# Nanobody substitutions against Yersinia acyl carrier protein

The target is acyl carrier protein from Yersinia: MSVTDRSDNILYVDILQWLQKNLVMITNCPLSKINPDARLILDLHIDSLEILELVIEVEKKTAKPLADDVWLQWNTINDIVEYIMLTKVTE

Starting nanobody, numbered sequentially like the target: QVQLQESGGGLVQAGGSLKLSCTASGLTFRLYNMGWFRQIARKKREFVASIRRFSGSTNYLDSVKGRFIISRDDAKNTLYLQMNSLKPEDTAVYYCAATRRLGPGRSEEDYDYWGQGTQVTVSS

Computed backbone of the complex, before any changes:
């Protein structure tokens, strides 16, 4: 396993845990349901106000504004984690 | 220039196994979602499997689940498809595909870069 592979894994887990914590607070959804492949609307039943709160928190995390055409494409937890990962690994 | 090159195709008897490889150059491989598609005769290219960057999460065509295993080695810039319990209906040209887009798609329109393809022929 290369150094890059270990760094990506550590960063992935860190970002996933950050996102899970924020979603618990925003939605009161139990942590056990917030799995990486869980769908925001279909599995977690996140409503439009909760999505917008999430967008604000992701903008704070990345220090970058989120274009509507980006967050509107988010379907699963992993889609958000990958977005944040890309902002970090391409800085 | 981005290049994807498949290898490992060939002729195999039904029930047999093959492992396909796809070597990528001209891109930062670890930043790409990767997929395998196949083309049977004159039909549209059919989604076979995908693997996400970073998480390694996989998705499969229902008819290949449990028989095919997609994997990636980011250090070697290489995508793999282990094909087990092969059936004559798996006969196709197999294509490697790559994209920077969010969420790995199941349609050929979701992928930006394609290999030349490798023939897999499964005899009965």
């Amino acid at each position: 396993m290369s150094v890059t592979d270990r760094s990506d894994n550590i960063l992935y887990v860190d970002i996933l845990q950050w996102l899970q914590k924020n979603l618990v607070m925003i939605t009161n959804c139990p942590l056990s349901k917030i799995n990486p492949d869980a769908r925001l609307i279909l599995d977690l039943h996140i409503d439009s106000l909760e999505i917008l709160e999430l967008v604000i928190e992701v903008e704070k995390k990345t220090a970058k504004p989120l274009a509507d055409d980006v967050w509107l494409q988010w379907n699963t937890i992993n889609d958000i984690v990958e977005y944040i990962m890309l902002t970090k690994v391409t800085e | 220039q981005v290049q994807l090159q498949e290898s490992g195709g060939g002729l195999v008897q039904a029930g047999g196994s093959l492992k396909l490889s796809c070597t990528a150059s001209g891109l930062t491989f670890r930043l790409y979602n990767m997929g395998w598609f196949r083309q049977i005769a004159r039909k549209k290219r059919e989604f076979v499997a995908s693997i996400r960057r970073f998480s390694g999460s996989t998705n499969y065509l229902d008819s290949v689940k449990g028989r095919f295993i997609i994997s990636r080695d980011d250090a070697k810039n290489t995508l793999y498809l282990q094909m087990n319990s092969l059936k004559p209906e798996d006969t196709a040209v197999y294509y490697c595909a790559a994209t920077r887009r969010l969420g790995p798609g199941r349609s050929e329109e979701d992928y930006d870069y394609w290999g030349q393809g490798t023939q897999v022929t499964v005899s009965s």

All structures and binding effects here are computed, not measured.

## CDR3 and the target's acidic helix

The first trial, L102I, is predicted to raise affinity and becomes the current lead. In CDR3, L102 rests against target Y83, while I102 also reaches D79 and E82. Branching nearer the backbone probably fits this helix surface better without sacrificing hydrophobicity.

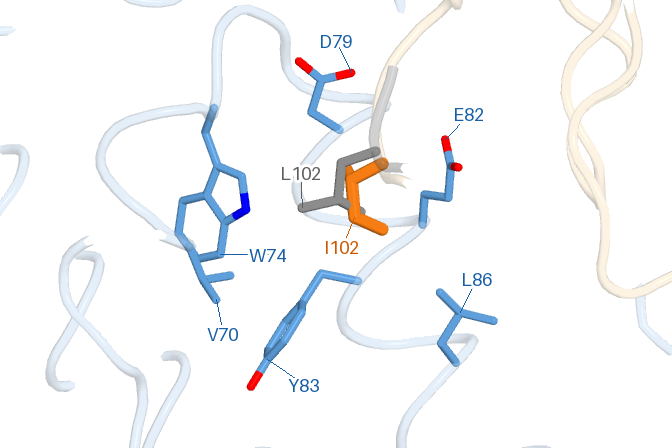
L102I near target D79, E82 and Y83, with the old side chain gray, the new one orange and target residues blue. In every panel, a dashed line is a polar contact in that particular model; a bond that most other predictions lack is treated as absent in the text.

G103D underperforms the current lead by a wide margin in the prediction. G103 only grazes target D79 and E82, whereas the aspartate presses against D79, and binder N33 loses its hydrogen bond to E82. Charge repulsion is a likely cause, and simply adding a side chain may hurt too.

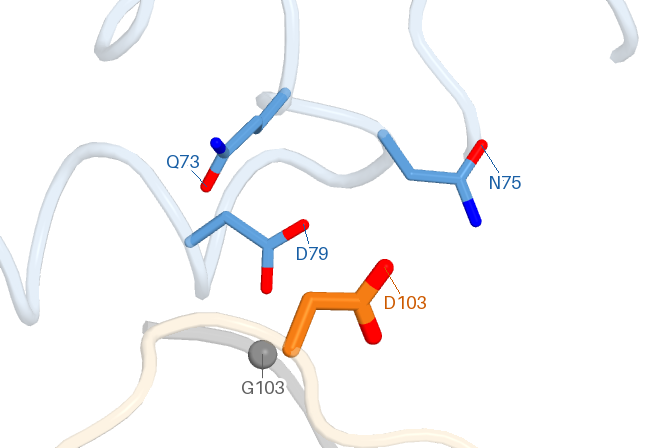
G103D with target Q73, N75 and D79.

## CDR2 and CDR3 around the helix

With S57F, the binder is expected to bind about as tightly, so the current lead stands. S57 in CDR2 skims target D37 and N78, and the phenylalanine settles against P36. That nonpolar contact apparently adds little.

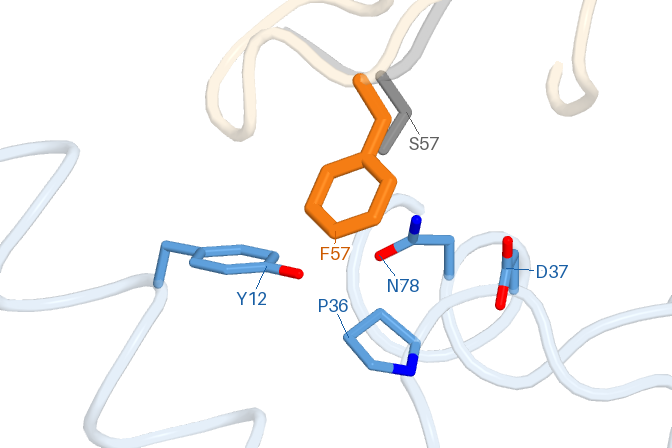
S57F with target Y12, P36, D37 and N78.

The computed result for S55G+G103A is much weaker binding. Removing the serine side chain gives up CDR2's contact with target Y12. A103 only brushes target Q73 and D79, and binder I102 loses touch with E82. Either substitution could be responsible.

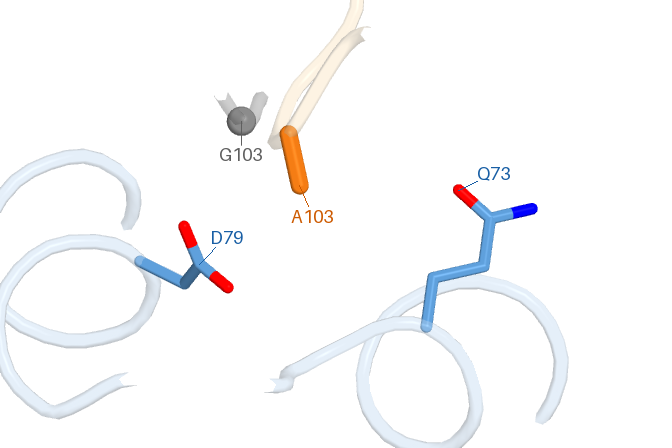
G103A with target Q73 and D79.

I102K gives a worse predicted binder. Lysine might look suited to an acidic surface, but it barely reaches target Q73 and gives up isoleucine's contacts with D79, E82 and Y83. This position seems to need nonpolar fit more than positive charge.

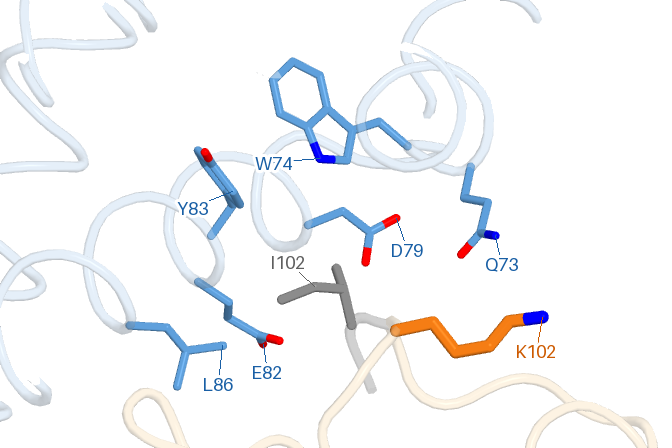
I102K with target Q73, D79, E82 and Y83.

## CDR1 and the neighboring loops

For R30N+P104R, predicted affinity goes down. In CDR1, R30's salt bridge to target D8 becomes a hydrogen bond from a neutral side chain. P104 lightly touches target D79, while R104 finds no stable partner. The lost charge pair may matter, but so may the loss of proline's rigidity.

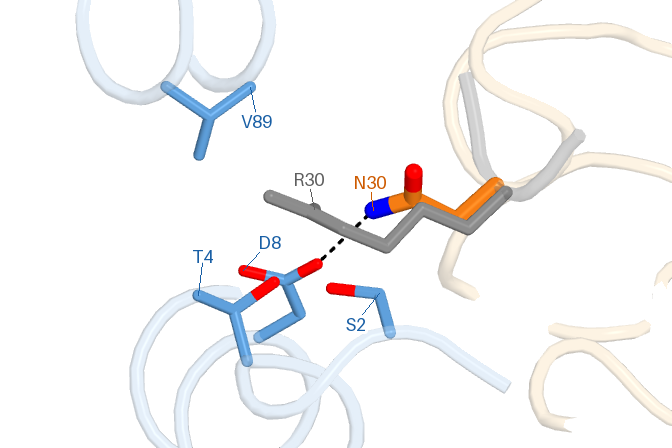
R30N with target T4, D8 and V89.

R52N+F54Y falls far behind the current lead in the calculation. R52 forms salt bridges with target D79 and E82 and a hydrogen bond with T76, while F54 lies against D8, M85, L86 and V89. The variant cannot be placed reliably, so its contacts are unknown. Removing the charge or adding a hydroxyl to a largely nonpolar contact could each be costly.

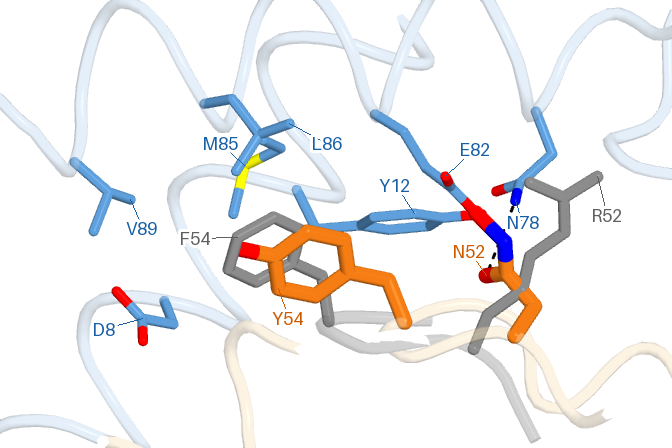
R52N+F54Y with target N78, E82, M85, L86 and V89.

With R101Y, the binder is expected to bind less tightly. Neither residue makes much contact: arginine grazes target E82, and tyrosine grazes Q73. However, binder I102 loses its contacts with D79 and E82, and binder N33 its hydrogen bond, so R101 may help position its neighbors or complement the nearby acids.

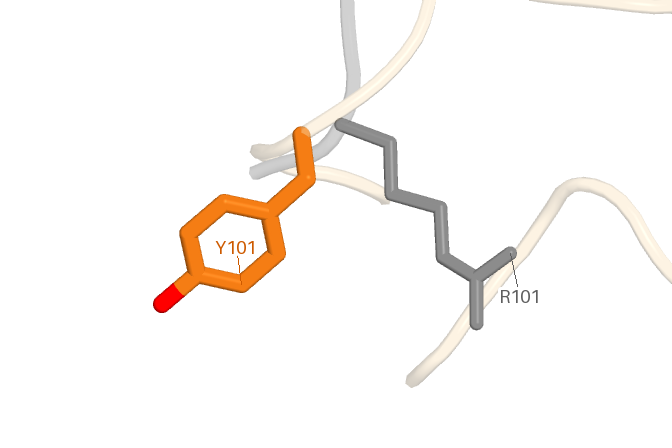
R101Y, with no target residue close enough to be drawn.

Binding is computed to be far weaker for L31R+F54L, which also yields no trustworthy model of the complex. L31 sits at the fringe of target L86, V89 and T90, beside the patch F54 covers. A charge near that hydrophobic surface and the loss of the aromatic ring are both plausible culprits.

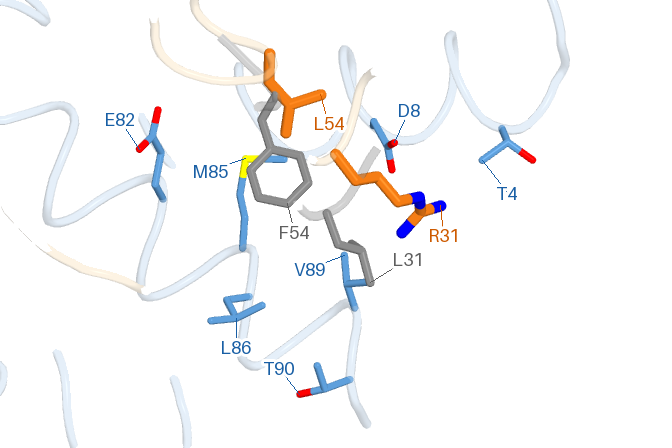
L31R+F54L with target M85, L86, V89 and T90.

Y32F+N33T gives a better predicted binder and becomes the current lead, with L102I retained. Neither tyrosine nor phenylalanine at 32 holds a steady target contact, and T33 merely brushes target E82, to which N33 was hydrogen-bonded. The contacts don't explain the gain, and neither substitution can be credited alone.

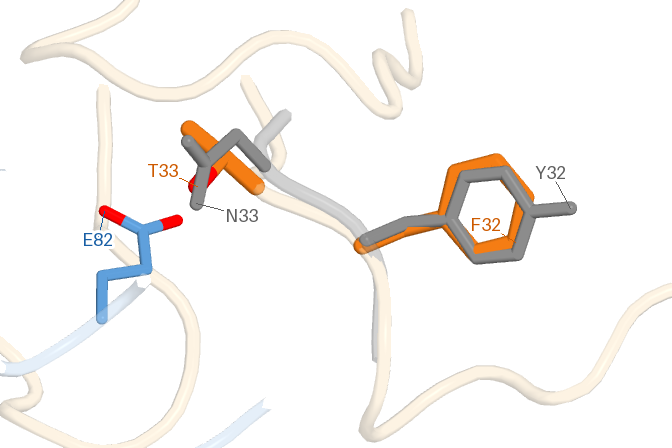
Y32F+N33T with target E82.

## CDR2 and the surface from target Y12 to V89

S55F raises predicted affinity and joins the current lead. Serine touches only target Y12, whereas phenylalanine spans Y12, N78 and E82. The broad ring probably fills space between two target helices. Elsewhere, binder R30 gains a salt bridge to target D5 and binder L31 meets T90, although binder S57 loses a hydrogen bond to N78.

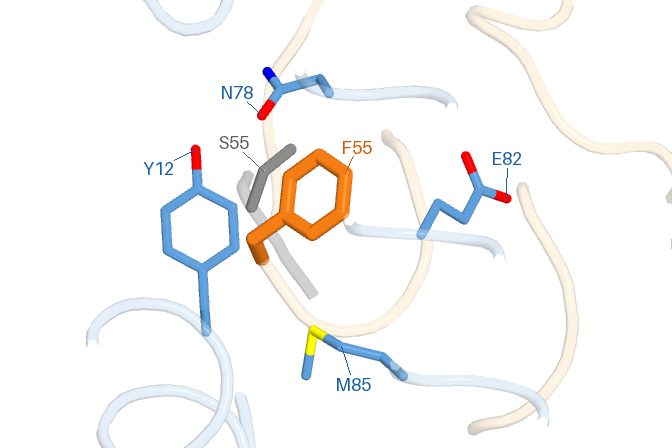
S55F with target Y12, N78, E82 and M85.

F55L+G103Y badly underperforms the current lead in the prediction. Leucine keeps the contacts with target Y12, N78 and E82. G103 has a backbone hydrogen bond to target E82, while tyrosine instead meets V70, Q73 and W74 and hydrogen-bonds to W74 and the D79 backbone. The binder shifts on the target. Bulk at 103 may force that shift, though F55L could contribute, and the new contacts evidently don't compensate.

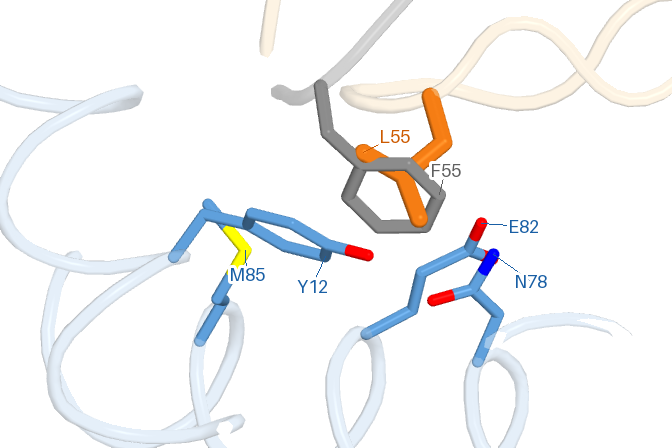
F55L with target Y12, N78, E82 and M85.

With G56N, the binder is expected to bind about as tightly, and the current lead stays. Neither residue engages the target steadily, which probably explains the tolerance. Binder R30 and R72 lose some interactions with the target's N-terminal loop at no clear cost.

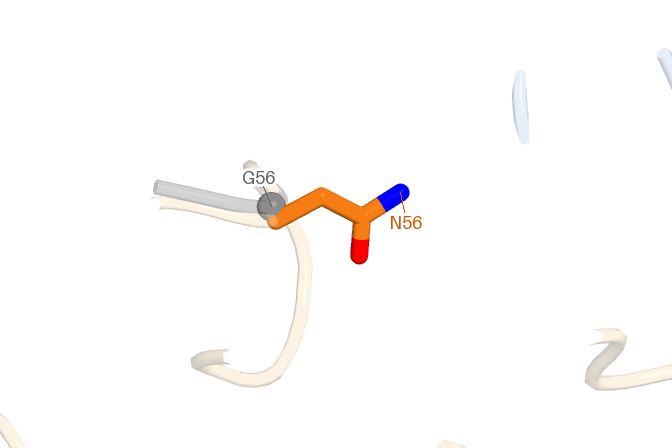
G56N, with no target residue close enough to be drawn.

The calculation for F54G gives much weaker binding and no dependable placement of the binder. Glycine has no side chain to cover target M85, L86 and V89. As a lone substitution, it points to F54 as a hydrophobic anchor.

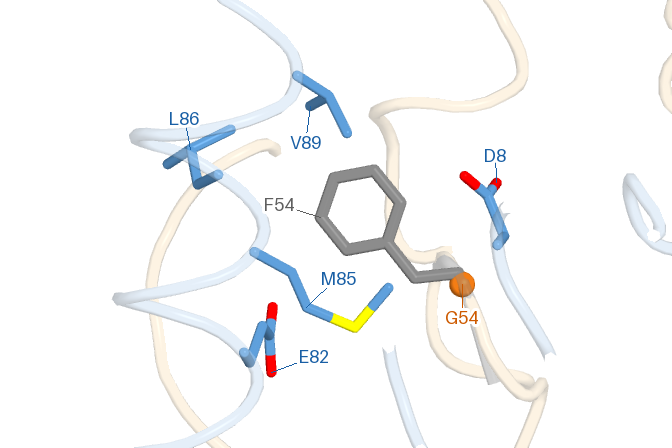
F54G laid onto the earlier design's pose, with target M85, L86 and V89.

F55V makes a far worse predicted binder. Valine touches target N9 and Y12 but loses N78 and E82, and binder R52 also loses contact with N78. Hydrophobicity alone seems insufficient here, with valine probably too short to span the gap.

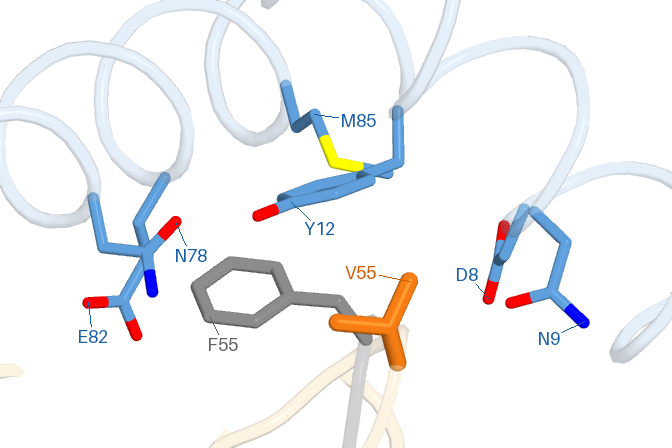
F55V with target N9, Y12, N78 and E82.

For S57F+D110E, predicted affinity drops sharply. F57 lies against target P36 and N78, where serine only skimmed N78, and neither acid at CDR3 position 110 makes steady contact. The binder shifts, losing R30's salt bridge to target D5. S57F was neutral before F55 was present, so the rings may be incompatible, but an indirect effect of D110E is also possible.

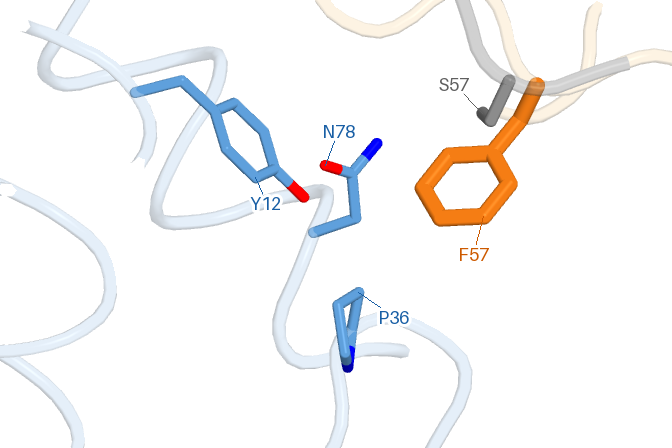
S57F with target Y12, P36 and N78.

F54V trails the current lead by a large predicted margin. Valine still touches target M85 and L86 but misses V89, and binder R72 loses its hydrogen bonds to target S2 and V3. As with glycine, the likely problem is too little coverage of the hydrophobic patch.

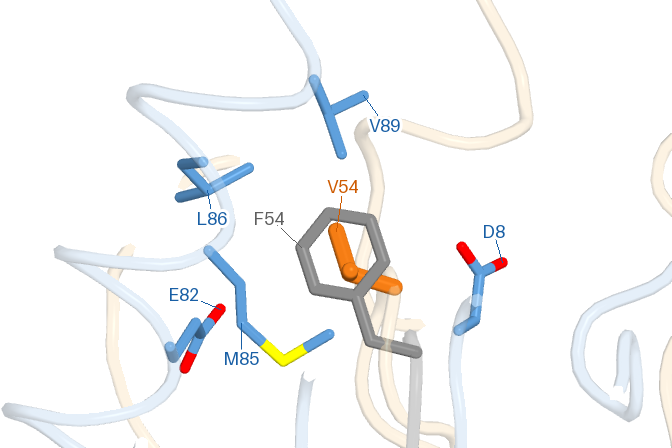
F54V with target M85, L86 and V89.

## The whole interface

The best design is Y32F+N33T+S55F+L102I, predicted to bind far better than the start, with a confidently modelled interface: QVQLQESGGGLVQAGGSLKLSCTASGLTFRLFTMGWFRQIARKKREFVASIRRFFGSTNYLDSVKGRFIISRDDAKNTLYLQMNSLKPEDTAVYYCAATRRIGPGRSEEDYDYWGQGTQVTVSS

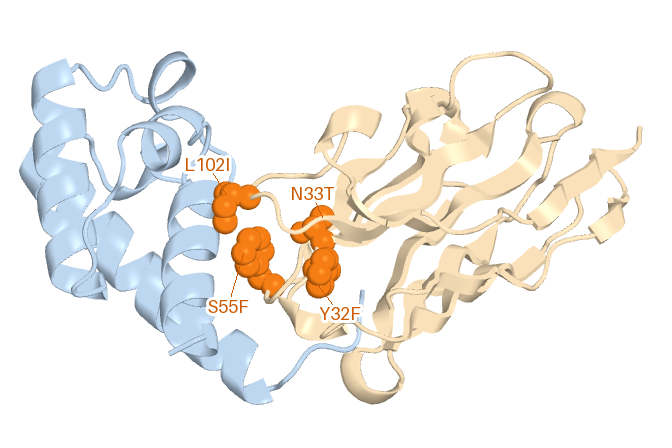
The final complex, with the target pale blue, the binder pale orange and side chains that differ from the start as orange spheres.

The predictions favor two aromatic side chains in CDR2: F54 over target M85, L86 and V89, and F55 across target Y12, N78 and E82. In CDR3, they prefer isoleucine at 102 to leucine or lysine against target D79, E82 and Y83, with glycine beside it at 103. F32 and T33 are favored as a pair, for unclear reasons.

Binder arginines supply the modelled charge complementarity: R52 pairs with target D79 and E82, R53 with E82, and R30 with D5 and D8. Their individual contributions are not isolated. Framework residues S71 and R72 also meet the target's N-terminal loop.

The predictions argue against small side chains at 54 or 55, replacing R101 with tyrosine, and placing an acid at 103 next to target D79. Every variant with a side chain at 103 fares much worse, although only aspartate is tried alone. The single substitutions at 56 and 57 bring no predicted gain.